The starting design was a 122-residue nanobody set against an archaeal plasmid stabilization protein.

Target sequence: MKTVKVVLSPEAEEAYKELNKKAKNSKAEKAILNSINKKTELIKENIHYGNPIPKKLIPKEYKEKYGITNLFRVKLSHYWRMLYSLVDGETKIEILAFVLDIVDHPDYNKKFGYKKK

Starting nanobody: EVQLVESGGGLVQPGRSLTLSCAASGFTVSKAMMGWYRQAPGKQRELVALIFLGFKKYADSVKGRFTISRDNAKNSIYLQMNSLRPEDTALYYCAKREPYVPGEPLEPKVYWGQGTQVTVSS

Predicted complex (target, then binder):
């Protein structure tokens, strides 16, 4: 049985740290942060917890930057989204749920091709 | 066991180039968060460049001059340092940094190499 770890990309790490800082004085950011932590546990229990994004719709940025071939979307509190990909870990018995981004709704729309302005 | 062996340091004149290498064992660099850090005498160790999968990040002081790269077949990372300046003089470390895990402490573990000295002087 493979071990599952949920890990943050450097970009997602920045967002997470910023939310931690703001949550001290913000109910909204605290709720978003709690939602991330709760959904992380759900992903550990079921790596397919997130909503799969069809391969054709995966933003080119993610494919080129991270070399991923699958992508899942998780809804968070306050219309934020968490985006993760399943990749093999450092060992053969490890699977990573690799969180590429933690974004608000406007940034999500931008990344998913709403460049059709 | 994680092992990181740096090489390629030396004494070079300002404006010249140098390539650092880091051979890794005990894990696969292609799936690890790897970086180059440096420490000048009397200063804190600072991040120079980070690579994780396809993502790269550089310290502002080296952007446009330094390039981090990875060779998965050789399980190695490299730092190409161009237009070297005296202020780049430091002990350069290869590092494997654990990625951040939500709900765990904000101080991820870092595995260090022994370092390779780079000295930029006329």
């Amino acid at each position: 049985m493979k071990t599952v770890k949920v890990v943050l990309s450097p970009e997602a790490e920045e967002a997470y740290k910023e939310l931690n800082k703001k949550a001290k004085n913000s109910k909204a950011e605290k709720a978003i942060l709690n939602s991330i932590n709760k959904k992380t546990e759900l992903i550990k229990e079921n790596i397919h917890y997130g909503n799969p994004i069809p391969k054709k719709l995966i933003p080119k940025e993610y494919k080129e930057k991270y070399g991923i071939t699958n992508l899942f979307r998780v809804k968070l509190s306050h219309y934020w989204r968490m985006l993760y990909s399943l990749v093999d870990g450092e060992t053969k018995i490890e699977i990573l749920a690799f969180v590429l981004d933690i974004v608000d709704h406007p940034d999500y729309n931008k990344k998913f091709g709403y460049k059709k302005k | 066991e994680v092992q990181l062996v740096e090489s390629g340091g030396g004494l070079v004149q300002p404006g010249r180039s140098l390539t650092l290498s880091c051979a890794a064992s005990g894990f696969t660099v292609s799936k690890a968060m790897m970086g180059w850090y440096r420490q000048a005498p009397g200063k804190q160790r600072e991040l120079v460049a980070l690579i994780f999968l396809g993502f790269k990040k550089y310290a502002d002081s080296v952007k446009g001059r330094f390039t981090i790269s990875r060779d998965n077949a050789k399980n190695s990372i490299y730092l190409q340092m161009n237009s070297l300046r005296p202020e780049d003089t430091a002990l350069y470390y290869c590092a494997k940094r654990e990625p951040y895990v939500p709900g765990e402490p904000l101080e991820p573990k870092v595995y260090w190499g022994q370092g390779t000295q780079v000295t930029v002087s006329s």

With each chain numbered sequentially, CDR3 residues P99, Y100 and P102 covered the target strand from V6 to L8 and reached helical E13, Y16 and T40. Binder K96 and R97 formed salt bridges with target E90 and E13, respectively. CDR2 rested against target P10, E11, K65, Y66 and F98, while M33 of CDR1 also touched P10. All structures, and all judgments of how mutations affected binding, came from computation rather than measurement.

## Candidate 1

Mutating F to L at position 52 was predicted to be neutral. The smaller CDR2 side chain still met target F98 and also reached P10, suggesting that the ring was dispensable. The starting design remained the running best.

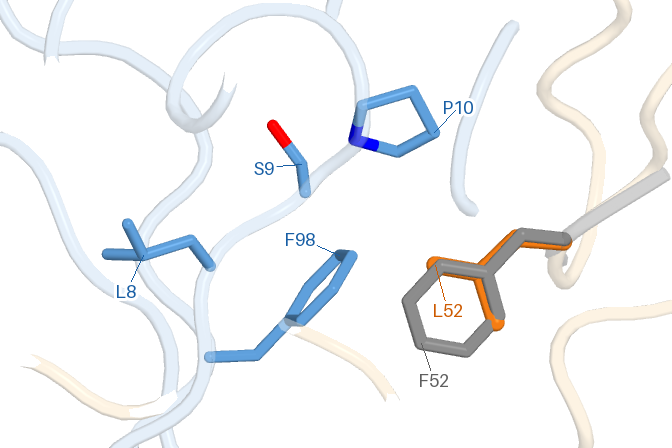
F to L at position 52, with the old side chain gray, the new one orange and target residues, including P10 and F98, blue. Throughout, dashed lines are the polar contacts of just the one model drawn; only those that persist from model to model count as bonds in the text.

## Candidate 2

K to V at position 96 and L to Y at position 106 left computed binding about level. CDR3 gave up its salt bridge to target E90 and a glancing contact with Y16. Binder E107 paired with target K17 but approached the like-charged E13.

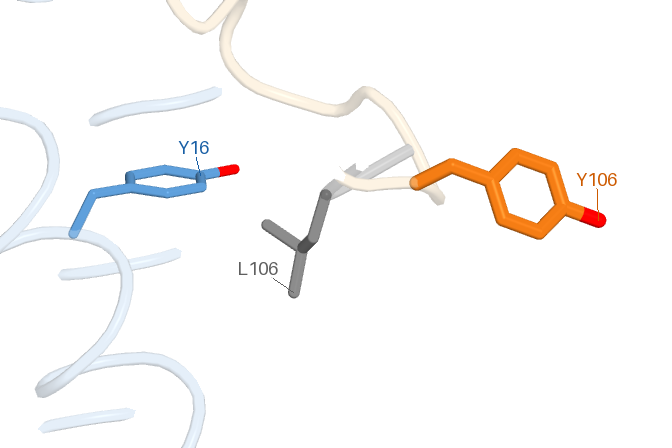
L to Y at position 106, beside target Y16.

## Candidate 3

With R to K at position 97 and L to W at position 106, predicted affinity hardly changed. Lysine preserved the positive charge and the salt bridge to target E13, while tryptophan found no lasting contact.

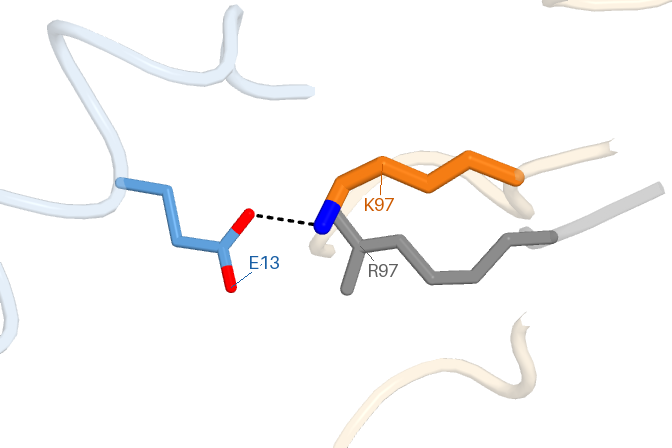
R to K at position 97, with target E13.

## Candidate 4

L to V at position 53, paired with P to L at position 99, was computed to be neutral. The shorter valine no longer reached target F98, whereas leucine took over proline's contact with target V7. Binder E107 gained a salt bridge to target K17, and binder P102 lost target T40.

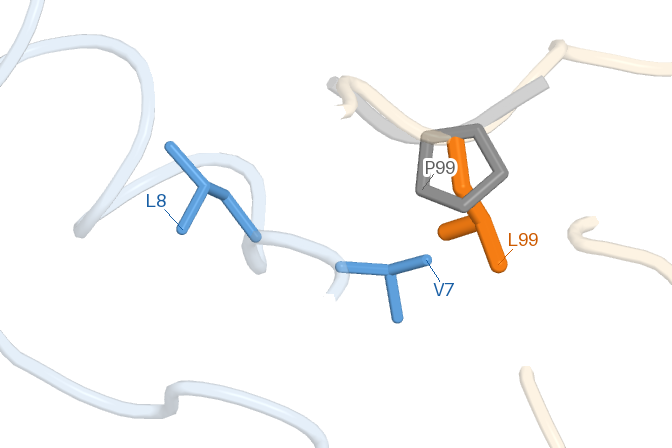
P to L at position 99, near target V7 and L8.

## Candidate 5

K to R at position 57 made little difference to predicted binding. Arginine gave CDR2 a new salt bridge to target E14, but such pairs often barely repay the cost of shedding water. The starting design was still the running best.

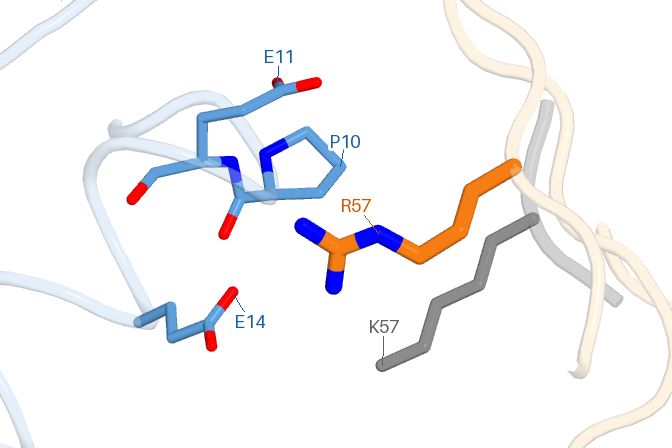
K to R at position 57, with target P10, E11 and E14.

## Candidate 6

L to R at position 53 and F to Y at position 55 were predicted to strengthen binding, producing a new running best. Arginine exchanged contact with target F98 for hydrogen bonds to the backbone of D88 and G89. Tyrosine kept the old ring's packing, added target F98 and hydrogen-bonded to E11. Its backbone bond moved from target K65 to Y66, while binder K56 took up K65. Either mutation could have supplied the gain.

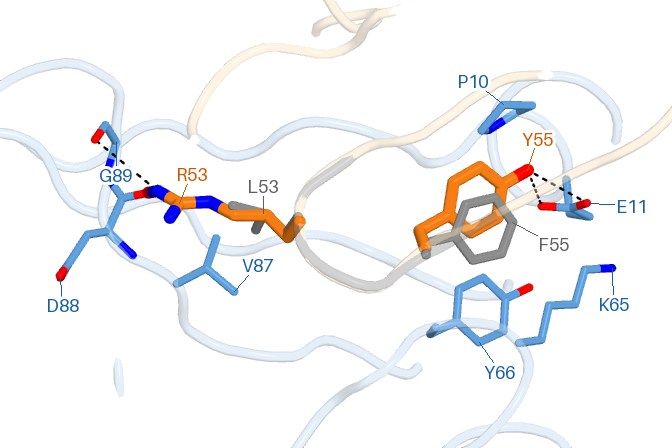
L to R at position 53 and F to Y at position 55, with the old binder laid onto the new pose near target E11, Y66, D88 and G89.

## Candidate 7

Y to I at position 100 increased predicted affinity and was carried forward. Isoleucine retained the backbone bond to target L8 and the packing against L8, E13, Y16 and K17, and its backbone gained a hydrogen bond to E13. A compact aliphatic group may have seated CDR3 better between strand and helix. Contacts also shifted in CDR2, where Y55 and K56 lost their recent hydrogen bonds.

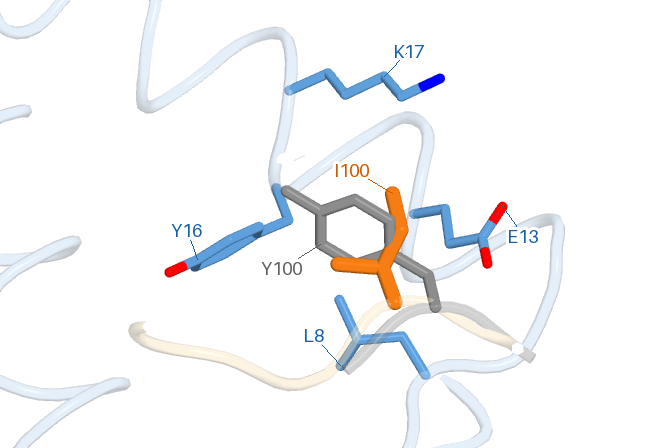
Y to I at position 100, among target L8, E13, Y16 and K17.

## Candidate 8

After L to M at position 50 and P to A at position 102, computed binding went down. Methionine touched target P10 as leucine had. Alanine gained a backbone bond to target V6 but lost L8, Y16 and I36, and binder G103 lost its bond to target N37. Thinner CDR3 packing was a plausible cause.

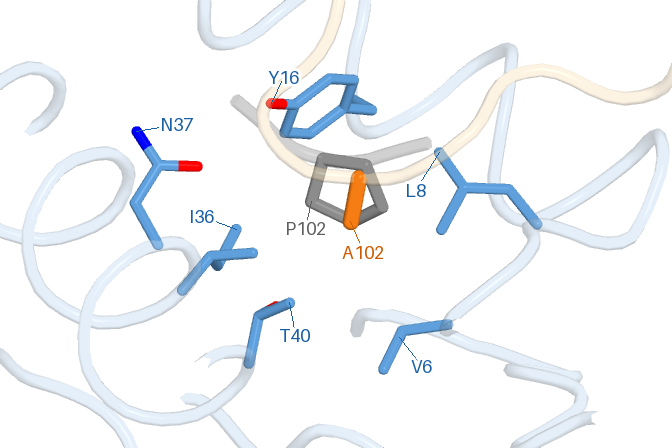
P to A at position 102, with target V6, L8, Y16 and I36.

## Candidate 9

G to L at position 54 and Y to F at position 55 were computed to be favorable, and both entered the running best. Where glycine had only grazed target K65, leucine lay against Y66 and G67. Phenylalanine kept the ring's contacts with target P10, E11 and Y66 and regained the backbone bond to K65. Extra buried surface may have helped, although neither mutation was tested alone.

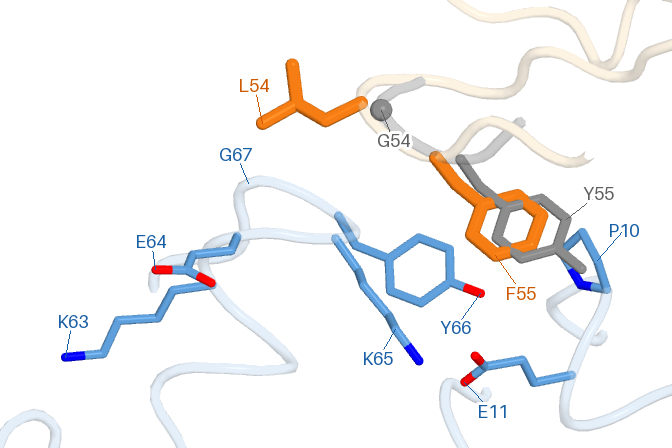
G to L at position 54 and Y to F at position 55, near target P10, E11, K65, Y66 and G67.

## Candidate 10

P to G at position 102 and G to L at position 103 were predicted to weaken binding greatly. Proline's packing against target V6, L8, Y16 and T40 vanished, leaving a backbone bond to Y16, and leucine touched target N37 without glycine's hydrogen bonds. The pose shifted, and binder I100 lost its backbone pairing with target L8.

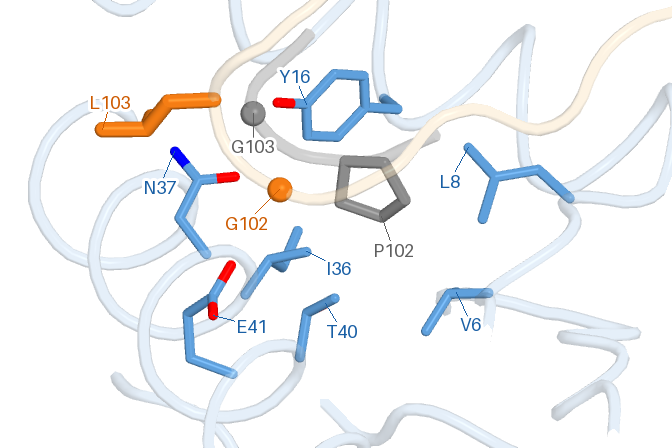
P to G at position 102 and G to L at position 103, with target V6, Y16, N37 and T40.

## Candidate 11

With M to G at position 33 and E to P at position 98, predicted affinity decreased sharply. CDR1 lost its contact with target P10. Proline removed a like-charge approach to target E90, but any relief was apparently outweighed by the missing methionine or by strain in CDR3.

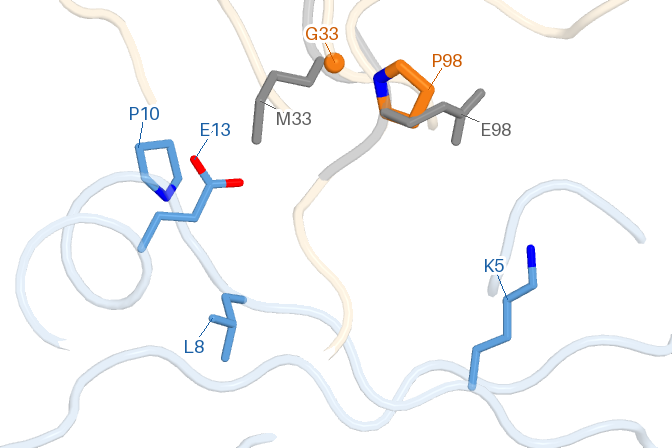
M to G at position 33 and E to P at position 98, near target L8, P10 and E13.

## Candidate 12

R to S at position 97 with G to P at position 103 was predicted to be strongly deleterious. Serine forfeited the salt bridge to target E13. Proline, which is rigid and lacks an amide hydrogen, touched target N37 but made neither of glycine's backbone bonds to Y16 and N37. Both losses may have mattered.

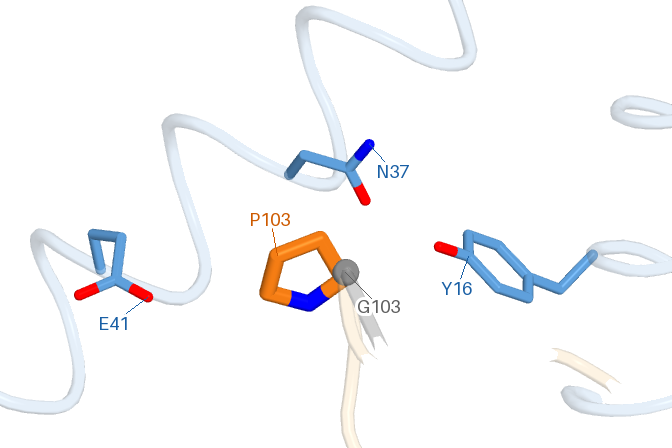
G to P at position 103, with target Y16, N37 and E41.

## Candidate 13

P to I at position 102 and L to E at position 106 lowered computed binding. Isoleucine kept much of proline's packing and gained a backbone bond to target V6, but lost Y16. Glutamate abandoned leucine's contacts with target Y16 and N20, and binder G103 lost both its hydrogen bonds.

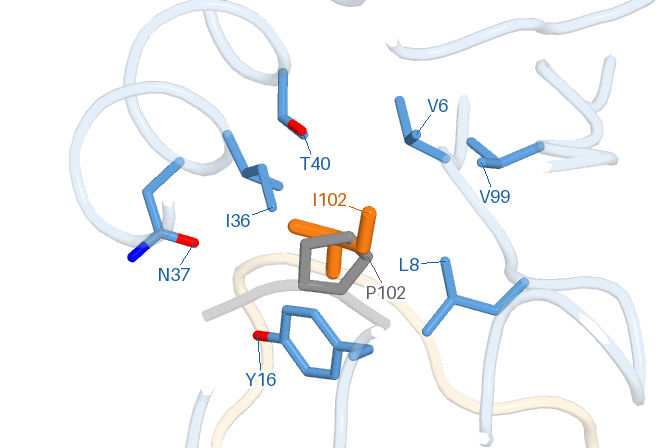
P to I at position 102, among target V6, L8, Y16 and T40.

## Candidate 14

I to G at position 100 and V to T at position 101 were computed to be highly unfavorable. Glycine preserved the backbone pairing with target L8 but lost all of isoleucine's packing and the bond to E13. Threonine's new hydrogen bond to the backbone of target V6 apparently could not compensate.

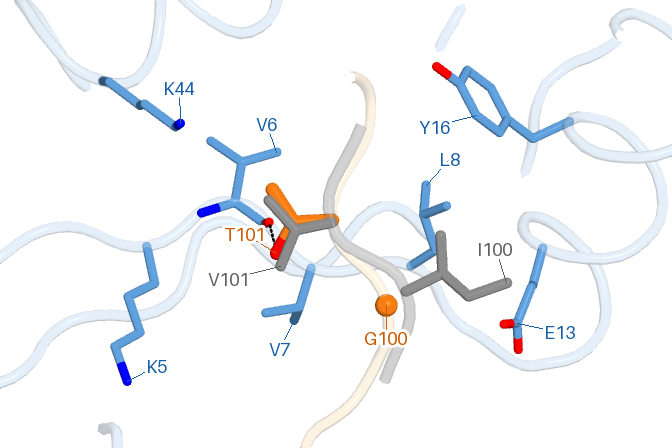
I to G at position 100 and V to T at position 101, near target V6, L8, E13 and Y16.

## Candidate 15

When F to K at position 55 was combined with I to Y at position 100, predicted affinity fell steeply. Lysine formed a salt bridge with target E11, but lost P10 and sat near the like-charged K65. Tyrosine lost contact with target Y16 and K17, along with the backbone bond to E13.

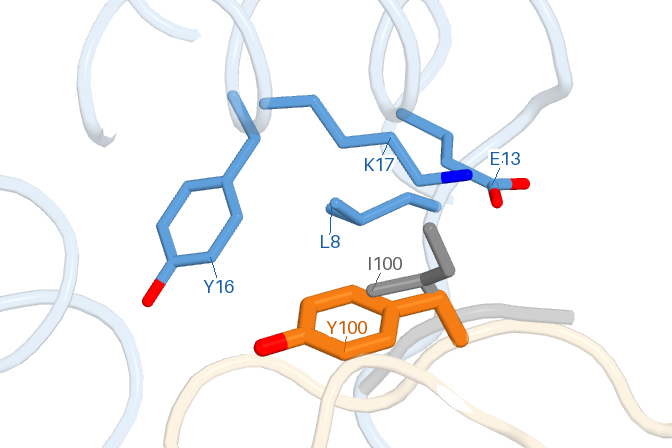
I to Y at position 100, with target L8, E13, Y16 and K17.

## Candidate 16

L to F at position 54 and P to I at position 102 were predicted to weaken binding. Both kept their earlier packing, adding target K65 and I36, respectively. However, binder I100 lost target Y16, and binder G103 again lost both hydrogen bonds, suggesting that proline had helped to position its neighbors.

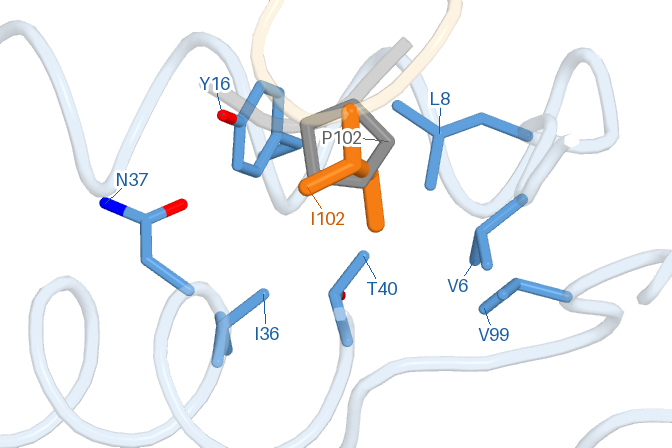
P to I at position 102, near target Y16, I36, N37 and T40.

## Candidate 17

I to F at position 100 sent computed binding down sharply. The ring met the same target residues, but the backbone bond to E13 disappeared. Binder L50, G103 and L106 also lost contacts with target P10, N37 and Y16, respectively. As with tyrosine, aromatic bulk may have kept the loop from settling.

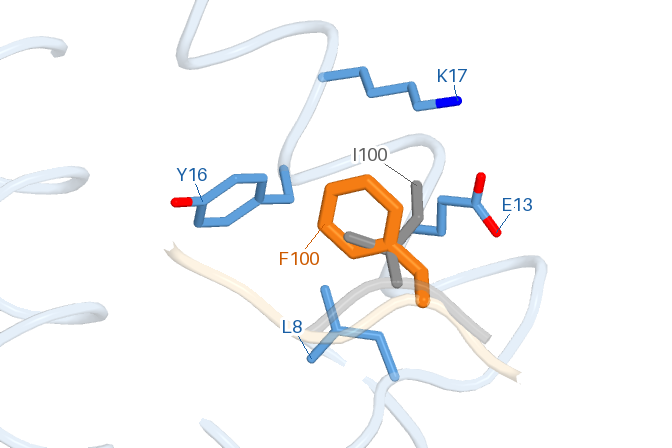
I to F at position 100, among target L8, E13, Y16 and K17.

## The resulting design

Candidate 9 was the best overall, with predicted binding far stronger than at the start. It carried L to R at position 53, G to L at position 54 and Y to I at position 100, with position 55 back at F.

Final nanobody: EVQLVESGGGLVQPGRSLTLSCAASGFTVSKAMMGWYRQAPGKQRELVALIFRLFKKYADSVKGRFTISRDNAKNSIYLQMNSLRPEDTALYYCAKREPIVPGEPLEPKVYWGQGTQVTVSS

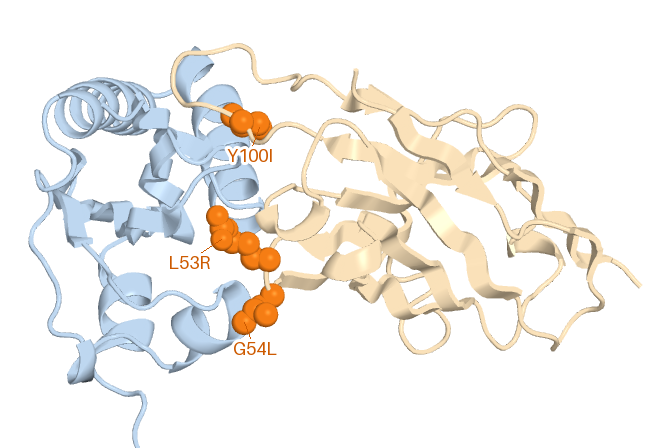
The final complex, with the target pale blue, the binder pale orange and side chains that differ from the start as orange spheres.

In CDR3, the predictions favored a compact hydrophobic side chain at position 100, between target L8 and Y16, followed by P102 for packing and G103 for backbone hydrogen bonds. In CDR2, they favored arginine at 53 toward the backbone of target D88, leucine at 54 against target Y66 and G67, and an aromatic ring at 55 over target P10 and E11. They also supported keeping hydrophobic residues at binder positions 33 and 106 and a positive charge at 97. Of these preferences, only that at position 100 was isolated by single mutations.

The predictions argued against glycine or aromatic rings at position 100 and, from paired mutations, against replacing binder P102 or G103. An added salt bridge or hydrogen bond did not reliably raise predicted affinity, especially when CDR3 lost its close fit against the target's strand and helices.